Scientist: The starting design is a 92-residue minibinder against the transcriptional regulator MntR from Verrucomicrobiota.

Target: MPRSAPRKKTAVAKAKTPRAAKAGPAKHSAAREDYLECISQLIGSKGYARAVDIAATLDIAQASVTNMTQRLATEGLLKYEKYRGVTLTTDGAKLAADIIQRHEILTRLLRHFGIDEHTIYRDVEGMEHHVSRQALRGFNALTDELDANPDLVKRVRAAMV

Starting binder: MDVLEVLRKFKRFLKEQKPERRRKFRPLFEVLDDVERNGRVSDRQLEELDRLIREIERQVAGSFRREEWYQWRYFKDEIELELRRRERRRRR

Here is the predicted structure of the unmutated complex.
């Protein structure tokens, strides 16, 4: 019977893993979410998503696209298709839909404030990866009320000093 | 937002694009310029804009950066919504 070596292996695994390497819901989530969103939009617009199109959309190097798409494929979120570039798996498509919905709800909300479109885009990009599903439901409900009530929008805007 | 204001902003967005991309928008400008001159947009013109947007999107989707893509999508969606509103009014 081989004995497990008690020791540093367990402690080393935890102690040797840098916080940055293991941390990062933001690192893990935000970059992945942006790729999945981009791929979903390209497929919806063109029927396919190629690395050159992804790179142009995200304004990044194609080498970065290749590296990330390989990682996403390994994680079961996308797959390579001959002649078409990449497609999303069922899991990848679900995540992309959630990200797109989040972006849309936050954008609709901020647009009621009369803020310019560039500022809205920048602010939504800064917040969308960090909004919980519970908070998003609240924002969606609030946005629906603002959509239905122009007088409420007017009062909100007047209160924005 | 009034559909005419949406179309005016759409025209402005299109004019701000790179020259090579603007050439692909020529059919859109033809409709939008006519709408602006007349001060109103017909159902037929909205249907034409919707068709043209879908056709052109296939050509330019890979050249938009994300912010430009979201602006394009906003205008596309607003035109579709107005078409649906007008269709509902006609079916009554």

How does it sit?

Colleague: Every structure and binding outcome here comes from prediction, and none is measured. The binder mainly uses helix 4. Its Arg66 forms salt bridges with the target's Asp34, Glu37, Glu125 and Glu128. Binder Glu67 meets target His118 and Tyr121, while binder Trp69 and Tyr70 hydrogen-bond to target Gln41.

Scientist: What happens with Glu57→Leu, Arg66→Lys, Tyr70→Phe and Tyr74→Phe in the binder?

Colleague: The calculation disfavors them, so the start remains the baseline. No reliable pose emerges. Leucine cannot keep Glu57's hydrogen bond to target Ser45, and Phe70 lacks a hydroxyl for target Glu37 and Gln41. Those losses may matter, but the mutations are not separated.

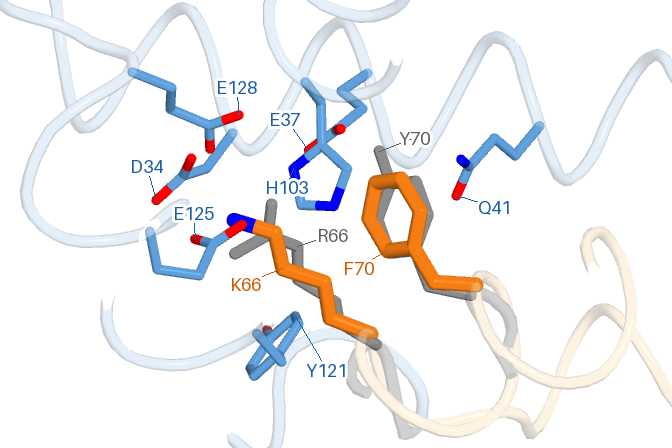
Arg66→Lys and Tyr70→Phe overlaid on the earlier pose near target Asp34, Glu37 and Gln41, with old side chains gray, new ones orange and target residues blue. The close-ups each come from a single predicted structure, whose polar contacts are dashed; some don't hold up in repeat predictions, and the text doesn't count them.

Scientist: What about Arg58→His, Gly62→Ser and Phe64→Trp?

Colleague: They are predicted to be damaging. The original residues only graze the target, around its Lys46 and Thr57, and the variant's placement is uncertain. Glycine allows unusual backbone angles, so replacing it might strain the binder's loop.

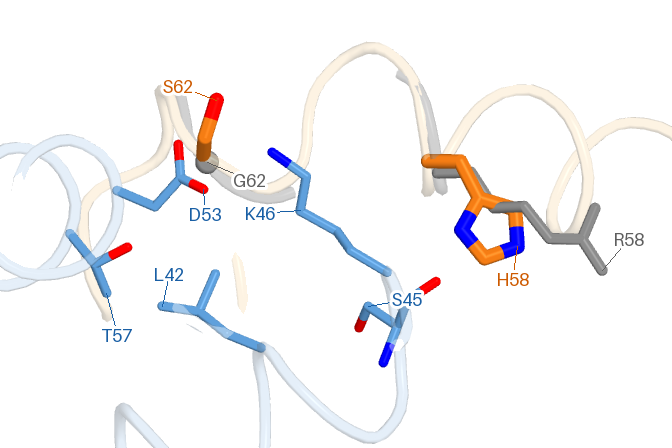
Gly62→Ser and Arg58→His on the earlier pose, near target Ser45, Lys46 and Thr57.

Scientist: And Trp69→Phe with Tyr70→Arg?

Colleague: This pair is disfavored, with no dependable pose. Phenylalanine cannot donate tryptophan's hydrogen bond to target Gln41. Arginine could suit the nearby acids, but it replaces a ring lying against target Glu37, His103 and Tyr121. Either change could be responsible.

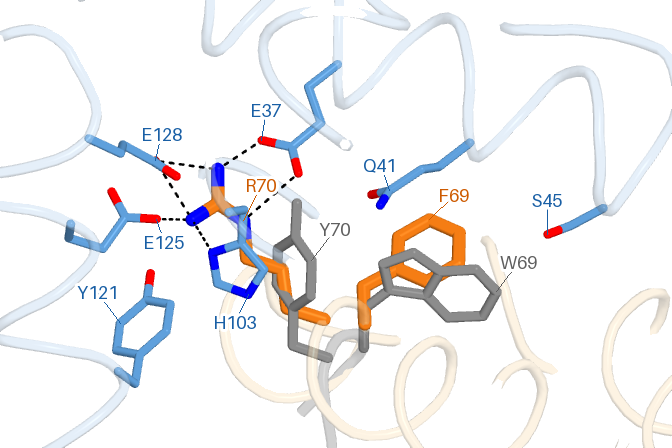
Tyr70→Arg and Trp69→Phe near target Glu37, Gln41 and Tyr121.

Scientist: How do Phe64→Met and Arg73→Thr fare?

Colleague: The prediction is that they do damage. Threonine is short and uncharged, so it cannot reproduce Arg73's salt bridge to target Glu104. The new contacts are uncertain, however, and the loop mutation may also contribute.

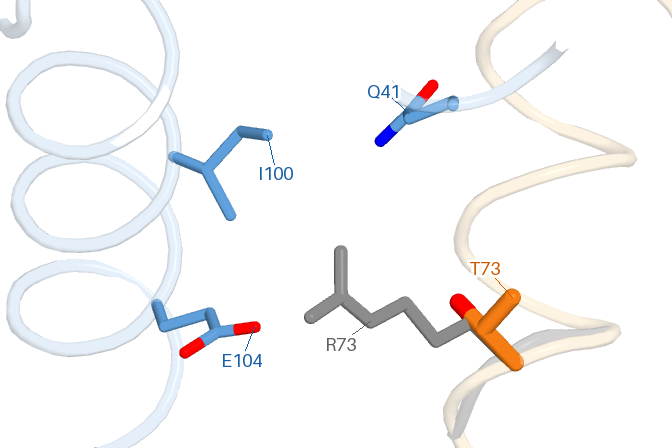
Arg73→Thr on the earlier pose, near target Gln41, Ile100 and Glu104.

Scientist: What does Arg66→Lys do alone?

Colleague: It is predicted to be tolerated, with no real change, and is not carried forward. Lysine keeps the salt bridges and the backbone hydrogen bond to target Thr57. The hydrogen bond to target Tyr121 goes, as does binder Ala61's contact with target Lys46. Positive charge seems to matter more here than arginine's shape.

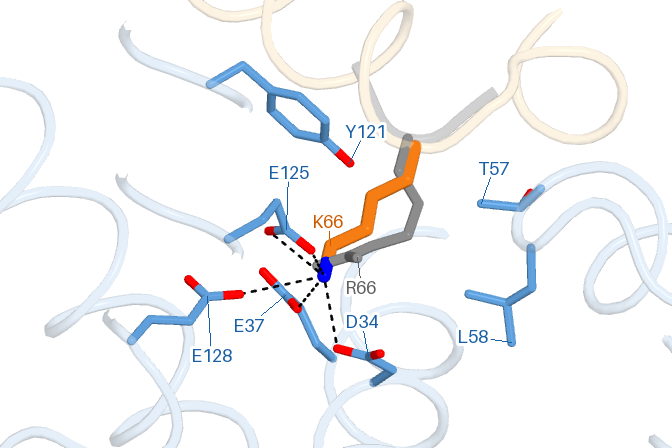
Arg66→Lys among target Asp34, Glu37, Glu125 and Glu128.

Scientist: And Phe64→Met alone?

Colleague: That mutation is disfavored by the calculation. Phe64 only brushes target Ala56 and Thr57, and the variant has no clear placement, so the contacts offer no explanation. It does mean the earlier pair's result cannot simply be blamed on Arg73→Thr.

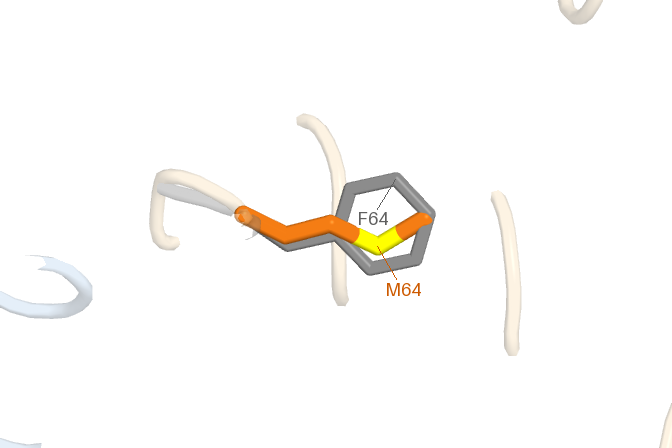
Phe64→Met on the earlier pose, with no target residue close enough to draw.

Scientist: What comes of Glu57→Gln, Arg65→Asn, Glu67→His and Tyr70→Phe?

Colleague: Together they are predicted to be damaging, and the pose is unresolved. They remove a positive charge beside target Asp59, alter the partner of target His118 and again delete binder Tyr70's hydroxyl. Any of these might contribute.

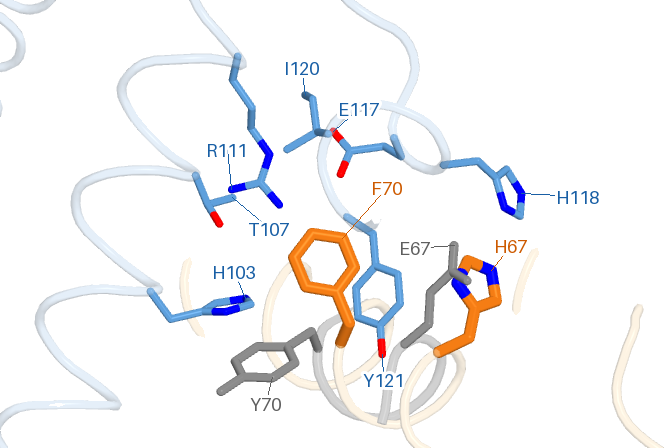
Tyr70→Phe and Glu67→His near target His103, His118 and Tyr121.

Scientist: How about Arg58→Leu with Tyr74→Trp?

Colleague: The calculation disfavors the pair. Binder Arg58 skims target Ser45 and Lys46, while Tyr74 rests against target Arg111. A larger ring might crowd that spot, though there is no trustworthy pose to confirm it.

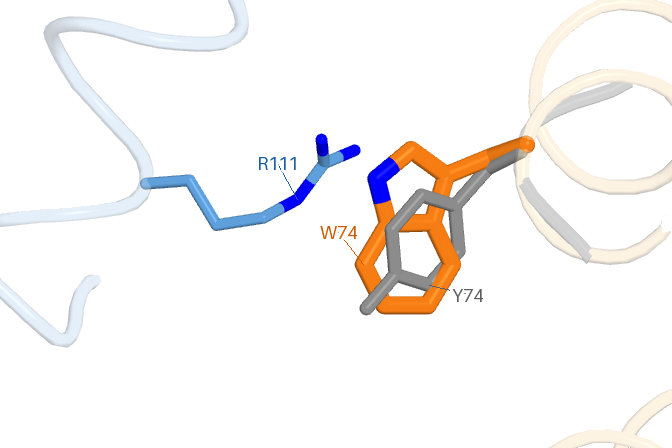
Tyr74→Trp on the earlier pose, beside target Arg111.

Scientist: What about Phe64→Met with Leu81→Arg?

Colleague: This pair is predicted to be advantageous and becomes the baseline. Met64 still only brushes the target, and neither residue at binder position 81 makes a steady contact. Since Phe64→Met alone is disfavored, Arg81 appears to make the difference in this background, although the contacts do not show how.

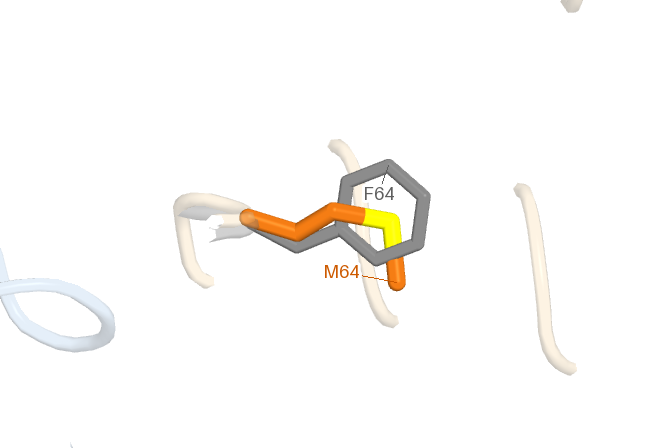
Phe64→Met, with no target residue close enough to draw.

Scientist: From that baseline, what does Gln71→Ile do?

Colleague: It comes out neutral in the calculation and is not kept. Glutamine has no steady partner, whereas isoleucine lies against target Glu117 and His118. Binder Glu16 gains a hydrogen bond to that histidine, but binder Glu67 stops packing against it. Added contacts need not bring a net gain.

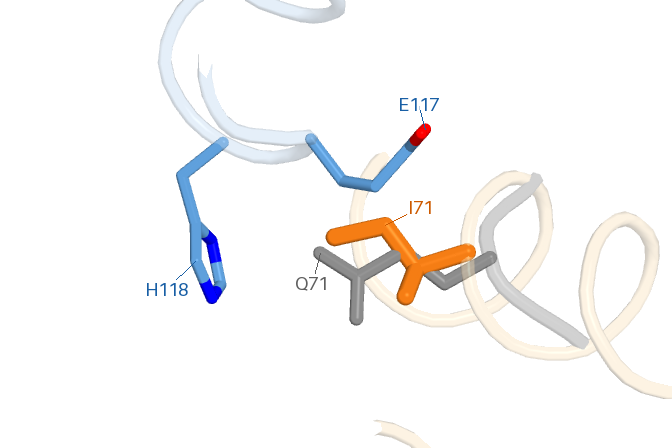
Gln71→Ile beside target Glu117 and His118.

Scientist: And Leu4→Ala, Glu48→Gln and Glu67→Arg?

Colleague: They are predicted to be tolerated, without gain, so the baseline stands. Binder positions 4 and 48 have no lasting target contact. Arg67 loses glutamate's hydrogen bond to target His118 but still lies against it and Tyr121, suggesting that a long side chain of either charge can serve.

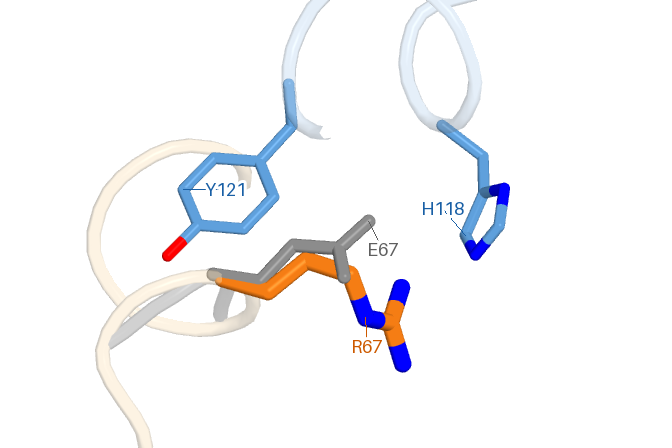
Glu67→Arg beside target His118 and Tyr121.

Scientist: What happens with Glu36→Asp, Glu68→Asn, Trp69→Tyr and Tyr74→Ser?

Colleague: This round is strongly disfavored and yields no credible pose. Binder Trp69 and Tyr74 normally touch target Gln41 and Arg111, respectively, while the other two lack steady partners. Altered packing or a less stable helix 4 could be the cause, as asparagine and serine are poor helix formers.

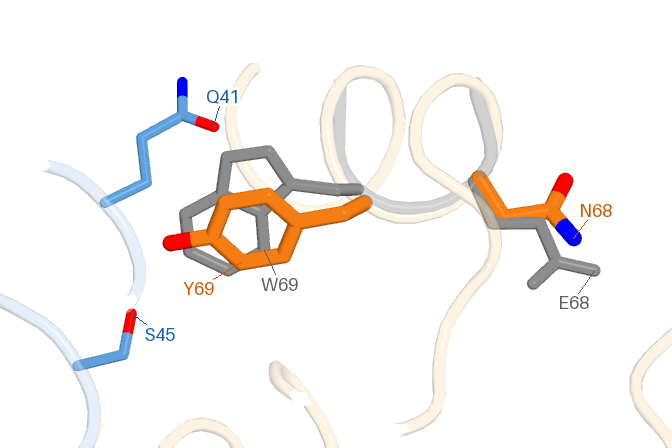
Glu68→Asn and Trp69→Tyr on the earlier pose, near target Gln41 and Ser45.

Scientist: What about Trp69→Phe alone?

Colleague: The calculation favors it, and it joins the baseline. Both rings rest on target Gln41, and by now tryptophan has no hydrogen bond there to lose. The smaller, nonpolar ring may fit better, even though binder Arg66 loses its hydrogen bond to target Tyr121. This casts suspicion on Tyr70→Arg in the earlier pairing, although the baselines differ.

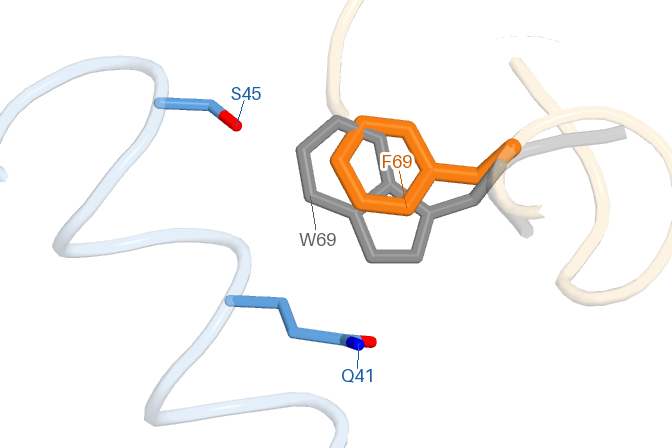
Trp69→Phe beside target Gln41 and Ser45.

Scientist: How do Gln71→Ile, Arg73→Leu and Tyr74→Ser fare?

Colleague: They are predicted to be highly advantageous, and all are kept. Ile71 nestles against target Glu117, His118 and Tyr121, where glutamine only grazes Glu117. Arg73 has no steady partner at this stage, but Leu73 reaches target Gln41. Ser74 replaces ring packing on target Arg111 with a hydrogen bond.

Helix 1 also gains contacts: binder Met1 meets target Arg111 and His112, and binder Glu5 pairs with target Arg157. Meanwhile, binder Tyr70 loses its hydrogen bonds to target Glu37 and Gln41. Since Ile71 alone is neutral and Ser74 also occurs in a strongly disfavored set, the benefit may depend on the combination.

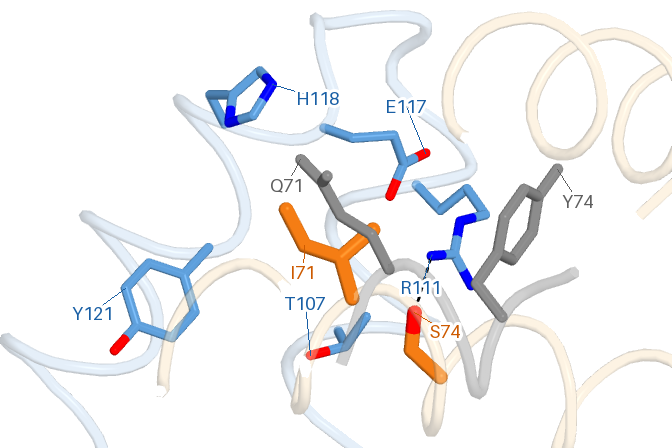
Gln71→Ile and Tyr74→Ser near target Arg111, Glu117, His118 and Tyr121.

Scientist: What comes of Glu5→Asn, Lys9→Arg, Glu16→Arg and Arg66→Gln?

Colleague: Severe damage is predicted, and the binder cannot be placed reliably. Neutral Gln66 cannot form salt bridges with target Asp34 and Glu125, nor can Asn5 with target Arg157. Binder Glu16's hydrogen bond to target His118 is also at risk. Lost charge pairing is a plausible cause, but no mutation is isolated.

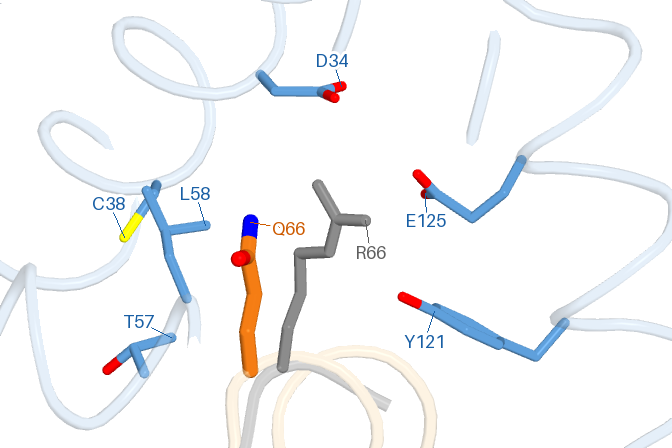
Arg66→Gln on the earlier pose, near target Asp34, Thr57 and Glu125.

Scientist: And Lys9→Arg, Glu57→Asp, Arg65→Lys and Arg66→Lys?

Colleague: This set is favored by the calculation and becomes the baseline. Every charge is preserved. Asp57 still hydrogen-bonds to target Ser45, Lys65 pairs with target Asp59, and Lys66 with target Asp34 and Glu125. Arg9 retains the links to target Glu117 and the Ile115 backbone, and adds packing against target Arg111 despite their like charges. Binder Ala61 also gains contact with target Lys46. The gain may reflect a finer fit around the same pairings.

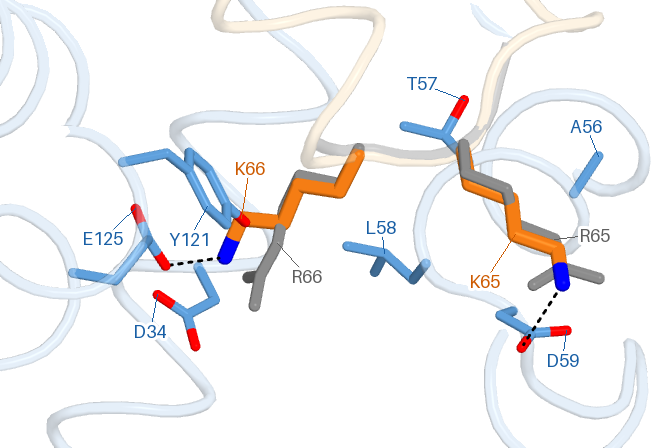
Arg66→Lys and Arg65→Lys near target Asp34, Asp59 and Glu125.

Scientist: What about Lys65→Arg with Glu67→Ile?

Colleague: The calculation strongly disfavors them, leaving no dependable pose and the baseline unchanged. Isoleucine cannot keep Glu67's hydrogen bond to target His118 or its salt bridge to target Arg122. Arg65 pairs with target Asp59 in the previous baseline, so Ile67 is the likelier cause, though it is not tested alone.

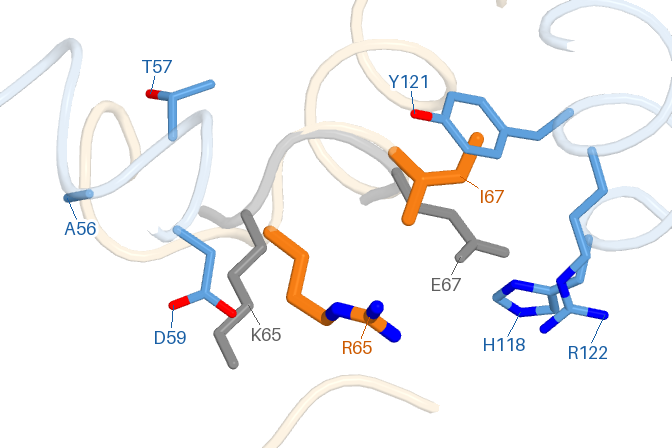
Lys65→Arg and Glu67→Ile on the earlier pose, near target Asp59, His118 and Arg122.

Scientist: Which design is best overall?

Colleague: The one carrying Lys9→Arg, Glu57→Asp, Phe64→Met, Arg65→Lys, Arg66→Lys, Trp69→Phe, Gln71→Ile, Arg73→Leu, Tyr74→Ser and Leu81→Arg. It is strongly favored over the start, with a confidently predicted interface in which binder Arg81 now pairs with target Glu104.

Final binder: MDVLEVLRRFKRFLKEQKPERRRKFRPLFEVLDDVERNGRVSDRQLEELDRLIREIDRQVAGSMKKEEFYIWLSFKDEIERELRRRERRRRR

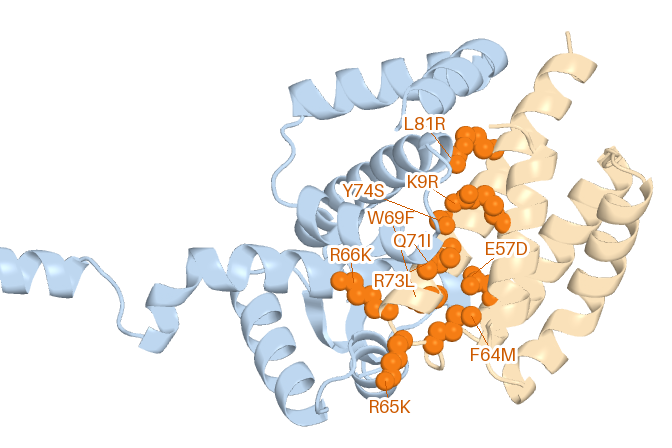
The final complex, with the target pale blue, the binder pale orange and side chains that differ from the start as orange spheres.

Scientist: So what does this target want from a binder?

Colleague: The predictions favor a helix 4 that combines charge pairing with nonpolar packing. Binder position 66 suits lysine or arginine facing target Asp34 and Glu125, with another positive residue at 65 for target Asp59. Binder Phe69, Tyr70 and Leu73 gather around target Gln41, and Ile71 covers target Glu117, His118 and Tyr121. In that company, a small, polar Ser74 suits target Arg111. At the edges, the favored design pairs binder Glu5 with target Arg157, Arg9 with target Glu117, and Asp57 with target Ser45. Binder position 67 appears to prefer a long, polar side chain.

The predictions argue against neutralizing binder position 66, putting isoleucine at 67 or replacing Tyr70, though each warning comes from combined mutations. They also show that context matters: Met64, Phe69 and Ser74 all appear in disfavored variants as well as in the most favored design.